A lone tryptophan sits on a strand of the target, a type II toxin-antitoxin system RelE/ParE family toxin from Verrucomicrobiota. The site around it combines strands, hydrophobic helical surface and several arginines. The starting design was a 91-residue minibinder. All structures and binding outcomes here came from computational prediction, and none was measured experimentally.

Target: MDKVSRYRPVFADSAVAFFVSLSRRRQIRLLDRARELAADPFLVPDLTSTDADGRIISHLLTDGFVFDYWVDHAARVLAITDITDAD

Starting design: MLVLLLFLRVKLLKELKFPDIRNPDDYITVHFFFAEDDDDDLFLMAIYEIKDRTYIYIAFIESEEEFEEEKEELVEEYDEEFKENNYRRVR

Modelled complex:
């Protein structure tokens, strides 16, 4: 099987809470940006930090959102742990 | 279960179990919600927990038929994903 596995964007509780608080137009934009991020899981983020468990968290500002995420290559998911409104 | 489900009107709830091959009493449960928010947007959420991490997938959908189609596609992806931890869907 030579099919390239794609990554799924997945969200933590706080990111979903932020999502459901948005208008439909912003919800569409957020999911589009998350899908784009998952489609390029090796994209260099704007910066990184280390969480309390020692995991490296990527931070990327795009389309007025700051995505905090990490990539689980074994599970092929891009795990978005938080989203902040940059505007 | 997530508190944020209190903010949604759930139209349909489904769940599927992926038991461990060696210990069928140990399994992963995926909860699929067909849901509507206050603005009447319809979407699918798929929620599961593995090794103390919660994973939530979200997609806009337009009908129950589309929910079933998306769910079936996700199940195939979960079959592949969970086998790395020796879990297999029971038919």
């Amino acid at each position: 099987m030579d099919k390239v596995s794609r990554y799924r964007p997945v969200f933590a509780d706080s990111a979903v809470a932020f999502f459901v608080s948005l208008s439909r137009r912003r919800q569409i934009r957020l999911l589009d940006r998350a899908r784009e991020l998952a489609a390029d899981p090796f994209l260099v983020p704007d910066l990184t930090s280390t969480d309390a468990d020692g995991r490296i968290i990527s931070h990327l500002l795009t389309d007025g959102f700051v995505f905090d995420y990490w990539v689980d290559h074994a599970a092929r998911v891009l795990a978005i742990t938080d989203i902040t409104d940059a505007d | 279960m997530l508190v944020l489900l209190l903010f949604l009107r759930v139209k349909l709830l489904k769940e599927l179990k992926f038991p461990d091959i060696r210990n069928p009493d140990d399994y992963i449960t995926v909860h699929f919600f067909f849901a509507e928010d206050d603005d009447d947007d319809l979407f699918l959420m798929a929620i599961y927990e593995i090794k103390d991490r919660t994973y939530i997938y979200i997609a806009f959908i337009e009908s129950e038929e589309e929910f079933e189609e998306e769910k079936e596609e996700l199940v195939e992806e979960y079959d592949e994903e969970f086998k790395e931890n020796n879990y297999r869907r029971v038919r």

## Mutant 1: helix 1 and strand 4

V3I+I56A was predicted to bind better than the start and became the best design so far. In the binder's first helix, I3 reached target D13 and V16, where valine had made no steady contact. On strand 4, A56 gave up isoleucine's packing on V16 but kept the backbone hydrogen bond to target F11. Binder L6 also settled against target A17 and V20, so the smaller strand residue may have made room for the helix.

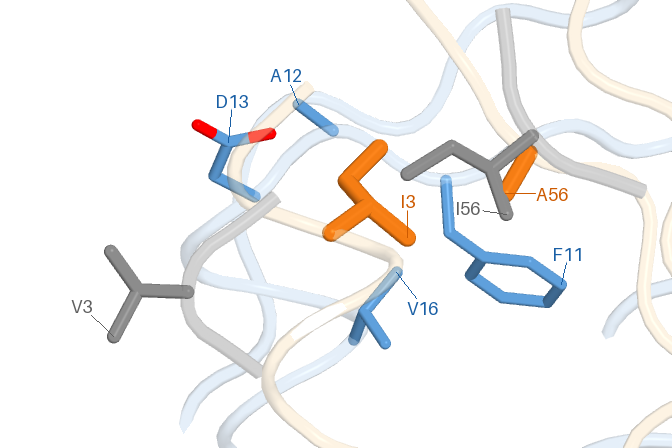
I56A and V3I near target F11, D13 and V16, with old side chains gray, new ones orange and target residues blue. Here and below, any dashes link polar atoms that lie close in one sampled model; some don't hold up in repeat predictions, and the text doesn't count them.

## Mutant 2: positions 86 and 88

N86S+R88I scored below the best design so far. Neither loop position touched the target steadily, before or after. Binder I3 and L6 lost packing on the target helix, but the contacts did not explain why.

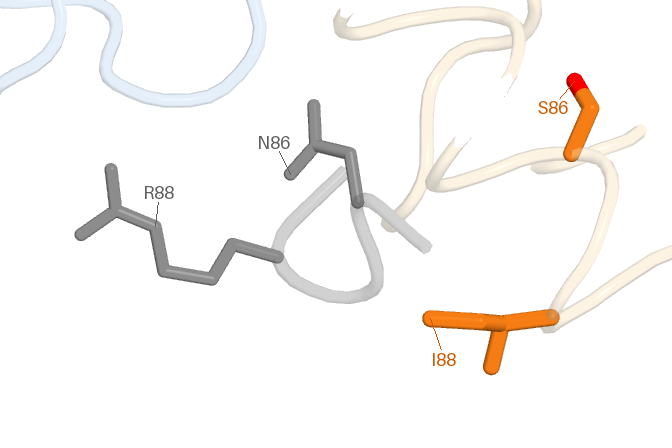
R88I and N86S, with the old binder laid onto the new pose and no target residue close enough to draw.

## Mutant 3: exchanging tyrosines

I3Y+A56Y+Y78Q underperformed in silico. Y56 kept the backbone bond, hydrogen-bonded to target D13 and packed on V16, while Y3 left those residues for A17. Position 78 made no steady contact either way. Binder L6 lost its hold on target A17 and V20, suggesting that the two new rings crowded the helix.

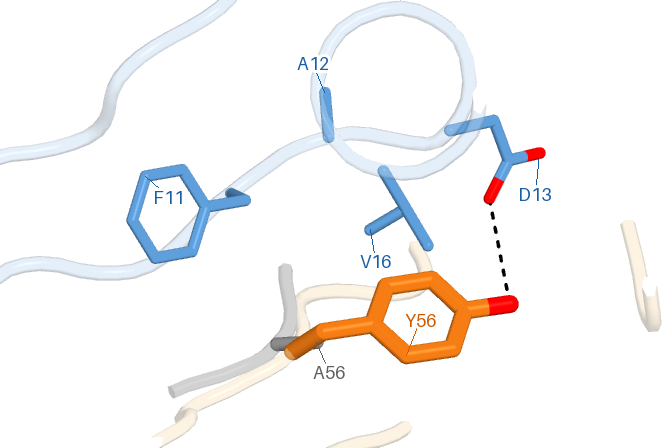
A56Y beside target F11, D13 and V16.

## Mutant 4: along strand 3

D41V+F43L+Y48M was predicted to bind worse. V41 packed on target R24 but could not keep the aspartate's salt bridge. L43 lost phenylalanine's contact with target F19, and M48 only grazed V10 and V77, where tyrosine had packed. Any of these losses could have mattered.

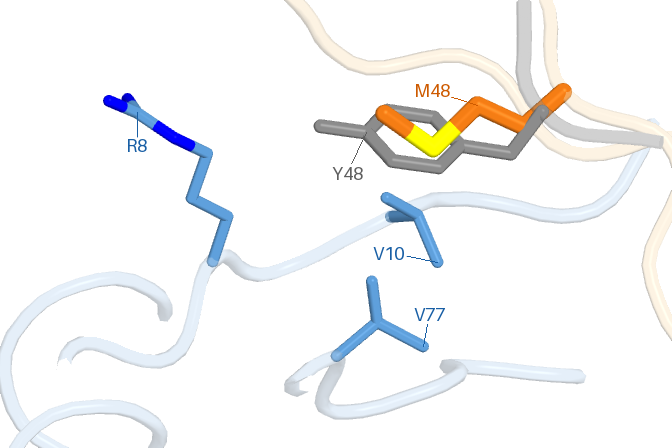
Y48M with target R8, V10 and V77.

## Mutant 5: positions 77 and 88

E77D+R88N scored level with the best design so far and was not kept. The shorter D77, in helix 2, retained the salt bridges to target R6 and R8 but stopped packing on R6, and position 88 stayed out of contact. Although the pose shifted, either acid seemed able to serve these arginines.

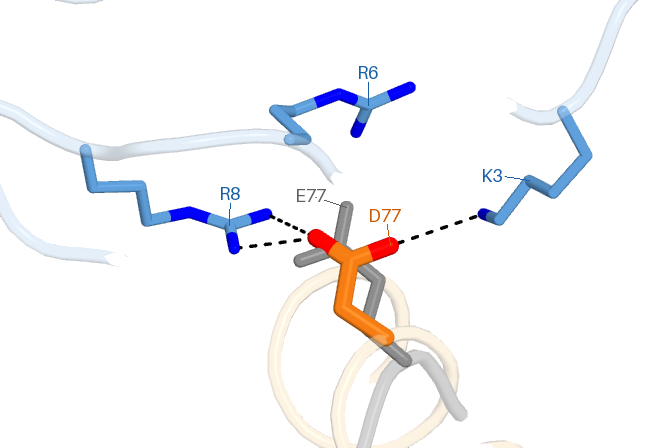
E77D with target K3, R6 and R8.

## Mutant 6: the strand tyrosines

Y48F+Y55W+Y57R scored below the best design so far. F48 held target V10 but lost V77. W55 extended tyrosine's packing to target T81, yet lost the hydrogen bond to W70. R57 packed on target R8 and V10, which tyrosine had only brushed, but brought a positive charge close to R8. Repulsion may have contributed as the pose shifted.

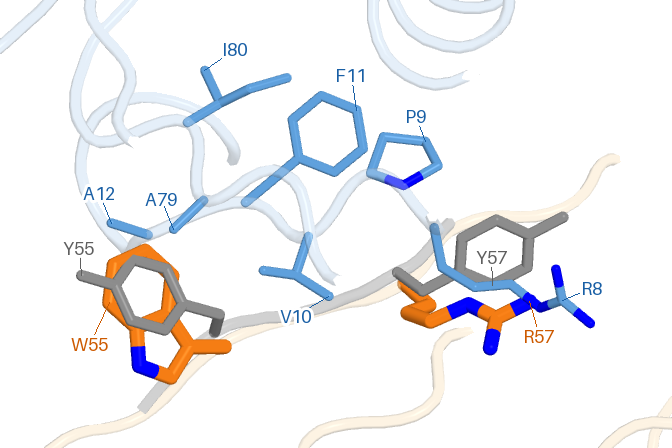
Y55W and Y57R among target R8, V10, F11, A12 and A79.

## Mutant 7: positions 54, 55 and 60

Predicted binding was far worse for T54I+Y55M+F60W, which could not be placed reliably on the target. T54 had been marginal, but Y55 had packed on target V10, F11, A12 and A79 and bonded to W70, while F60 had nestled among F19, R24, Q27, I28 and L31. Removing one ring and enlarging the other plausibly disturbed both patches.

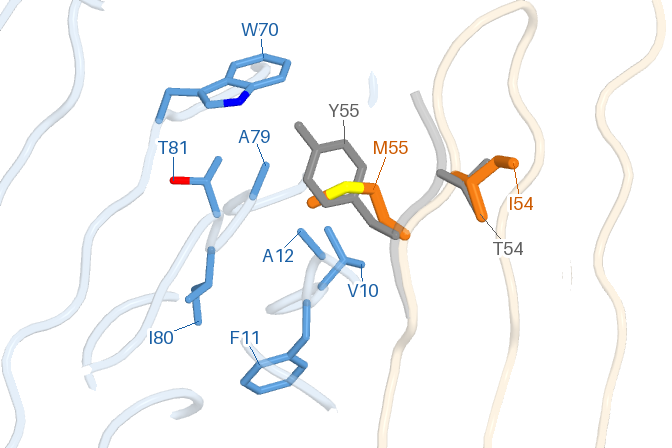
Y55M and T54I near target V10, A12 and W70.

## Mutant 8: positions 50, 53 and 58

I50L+R53W+I58M underperformed severely in silico, leaving no trustworthy pose. Binder I50 had made only glancing contacts, but R53 had formed salt bridges with target D51 and D53, and I58 had packed on F11, V16 and F19. Losing that charge or that branched shape could have been responsible.

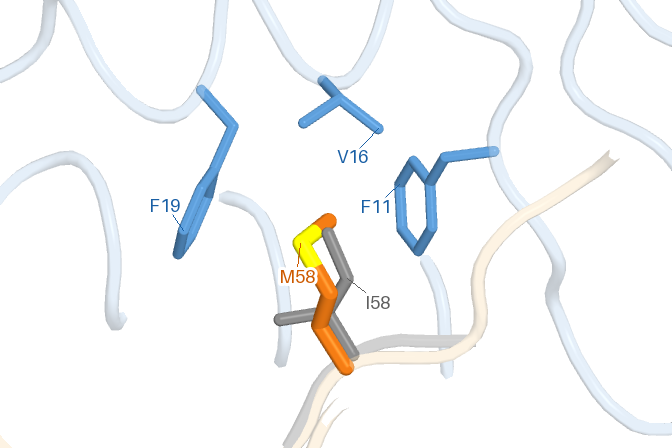
I58M beside target F11, V16 and F19.

## Mutant 9: positions 3 and 55

I3V+Y55I scored far below the best design so far, and its placement was uncertain. Valine at position 3 had been compatible with the starting interface, which cast suspicion on Y55I. Isoleucine offers neither a flat ring for the surface around target V10 nor a hydroxyl for W70.

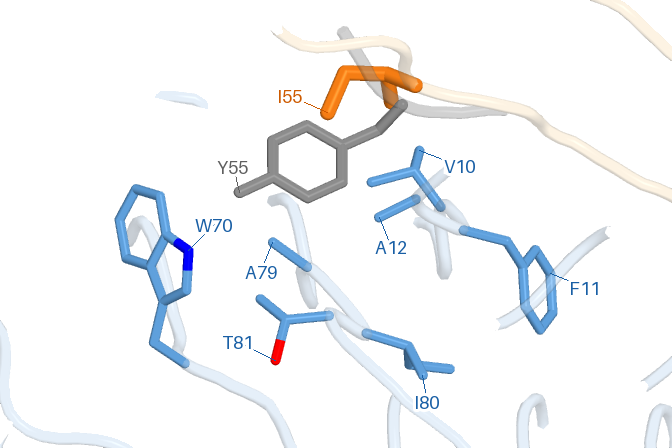
Y55I near target V10, F11, A12 and W70.

## Mutant 10: charged side chains

I3K+Y57E+E84D outperformed the best design so far in silico and replaced it. E57 packed on target R8 and V10 and formed a salt bridge with R8. K3 lost isoleucine's contacts, but neighbouring L4 took over target D13 and V16. Position 84 made no steady contact before or after. Set against mutant 6, this suggested that position 57 prefers a charge opposite to R8, though neither mutation was tested alone.

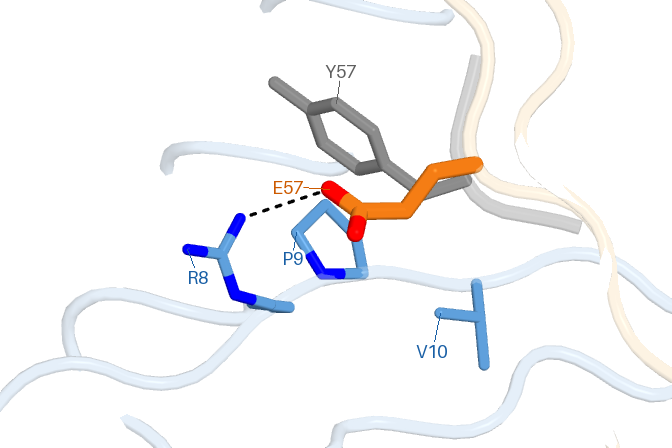
Y57E beside target R8, P9 and V10.

## Mutant 11: positions 41 and 53

D41W+R53I was predicted to bind worse than the new best design. W41 merely skimmed target R24, its former salt-bridge partner, and I53 lost the bridges to target D51 and D53. Relieving the like-charge approach to target R55 apparently did not compensate.

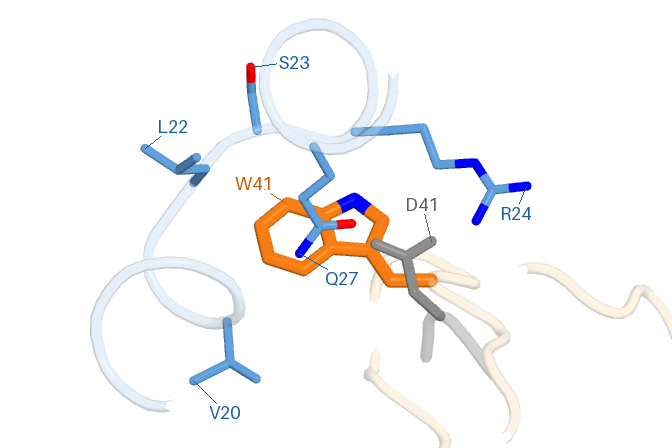
D41W near target V20, R24 and Q27.

## Mutant 12: positions 43 and 78

F43L+Y78F fell far below the best design so far in predicted binding. L43 kept target F19 but no longer reached Q27. Y78 had by now packed on target R8, which F78 hardly touched, and binder M45 lost V16. These modest changes did not fully explain so large a drop.

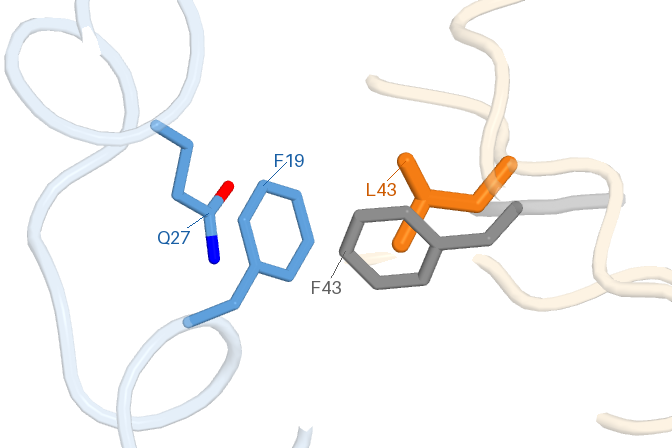
F43L with target F19 and Q27.

## Mutant 13: two phenylalanines

L4F+Y78F underperformed in silico. F4 packed on target D13 and V16 as leucine had, and F78 stayed on R8. Binder M45 again lost target V16, but the cause was otherwise unclear.

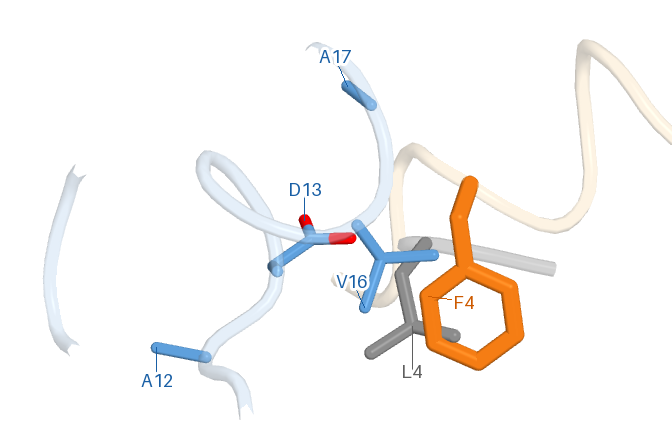
L4F beside target D13, V16 and A17.

## Mutant 14: positions 55, 81 and 87

Y55R+E81A+Y87E was predicted to bind far worse. Of tyrosine's partners, the new arginine kept only target V10. A81 lost the salt bridge to target R8, and loop position 87 lost a faint contact with A75. The pose shifted and binder E77 also parted from R8, so both the aromatic anchor and the acidic cluster had been eroded.

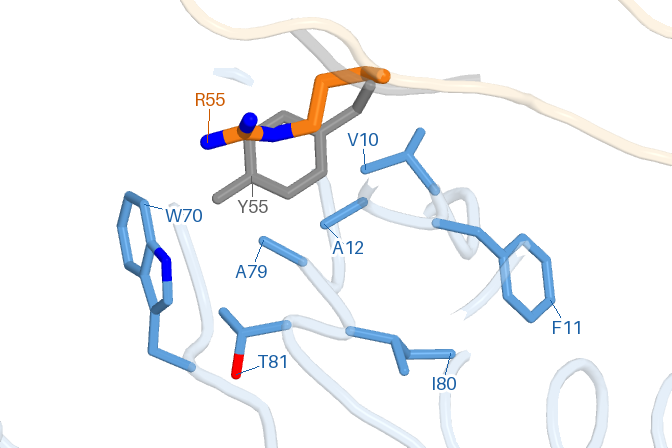
Y55R near target V10, F11, A12 and W70.

## Mutant 15: positions 43 and 60

F43Y+F60I scored above the best design so far and was carried forward. Y43 kept its packing on target F19 and Q27 and added a hydrogen bond to Q27. I60 retained phenylalanine's partners and also touched target R24, which gained hydrogen bonds to the backbone of binder L42 and I61. The smaller side chain may have let these strands sit closer, though the added hydroxyl could equally have helped.

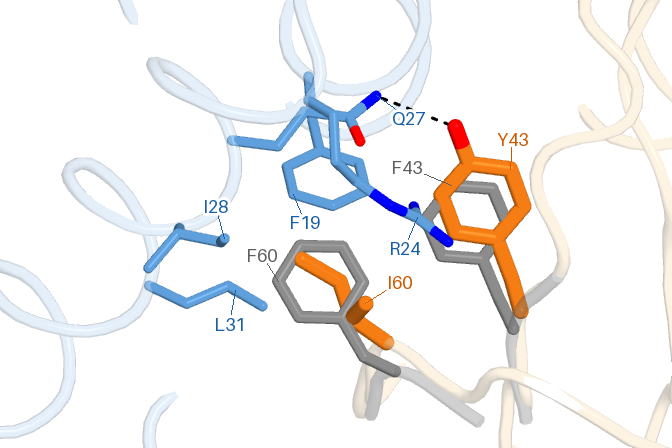
F60I and F43Y among target F19, R24, Q27, I28 and L31.

## Mutant 16: a loop and helix 2

R22D+Y78F+E81Q was predicted to bind worse than that design. D22 lost arginine's packing on target A74, while F78 stayed on R8. Q81 packed on R8 and hydrogen-bonded to the backbone of target A75, but gave up its salt bridge, perhaps a poor trade beside an arginine.

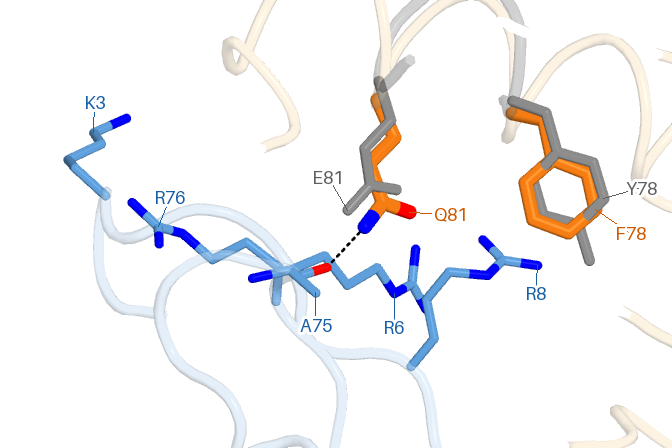
E81Q and Y78F near target R8, A75 and R76.

## Mutant 17: positions 37 and 74

D37N+L74Q scored far below the best design so far. Both positions lost only slight contacts, D37 with target V20 and L74 with R8. Elsewhere, binder L42, M45 and I50 lost target R24, V16 and V77 respectively. An effect on the binder's own fold was possible, but the contacts could not establish it.

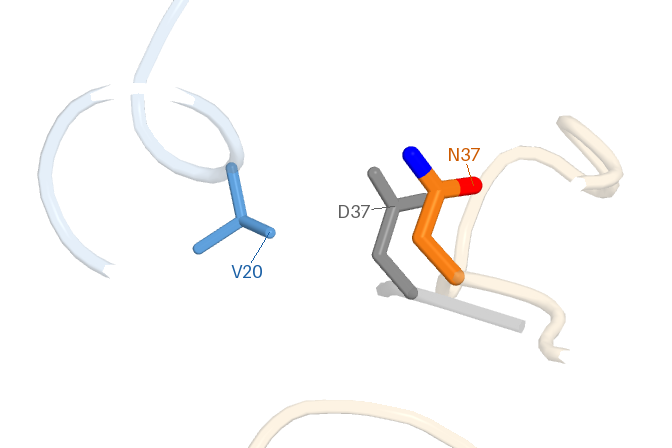
D37N near target V20.

## Mutant 18: positions 4, 45 and 55

L4K+M45V+Y55W underperformed in silico. K4 and V45 both left target V16, with the lysine packing on D13 instead. W55 again added target T81 while losing the hydrogen bond to W70, and the binder's backbone bonds to target R24 disappeared. Broader aromatic packing did not appear to offset these losses.

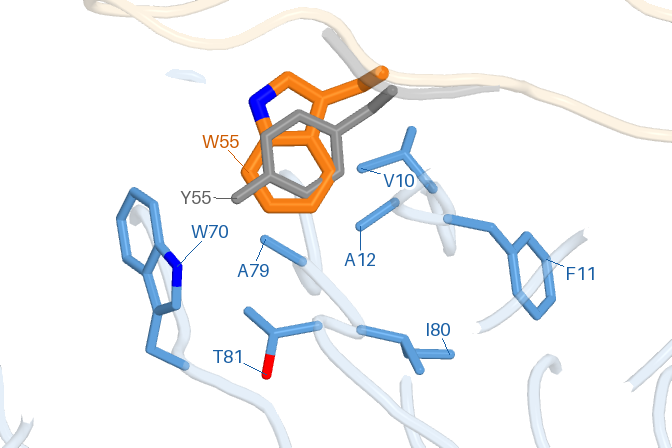
Y55W among target V10, A12, W70 and T81.

## What the target wants

Mutant 15 was the best design overall. It carried V3K+F43Y+I56A+Y57E+F60I+E84D relative to the start and was predicted to bind far better, with a confidently modelled interface.

Final design: MLKLLLFLRVKLLKELKFPDIRNPDDYITVHFFFAEDDDDDLYLMAIYEIKDRTYAEIAIIESEEEFEEEKEELVEEYDEEFKDNNYRRVR

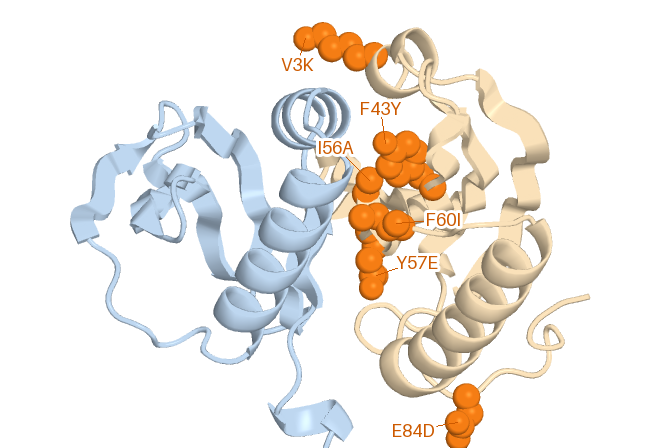
The final complex, with the target pale blue, the binder pale orange and side chains that differ from the start as orange spheres.

The predictions favored a binder strand paired with target F11, with a small residue at position 56 making the backbone bond. Beside it they favored Y55, its ring on target V10, F11, A12 and A79 and its hydroxyl at W70. The target's helical surface suited binder L4 and M45 on V16, I58 and I60 on F19, and Y43 reaching from F19 to Q27. Complementary charges completed the interface: acids at binder positions 57, 77 and 81 for target R8, D41 near R24, and R53 for target D51 and D53.

Since mutations always came in groups, these preferences remain inferences. The predictions argued against replacing Y55, putting a positive charge beside target R8, removing salt-bridging charges, shrinking position 43 to leucine, or adding bulky rings at 56 and 60. Even peripheral residues such as D37 and L74 could not be assumed free to change.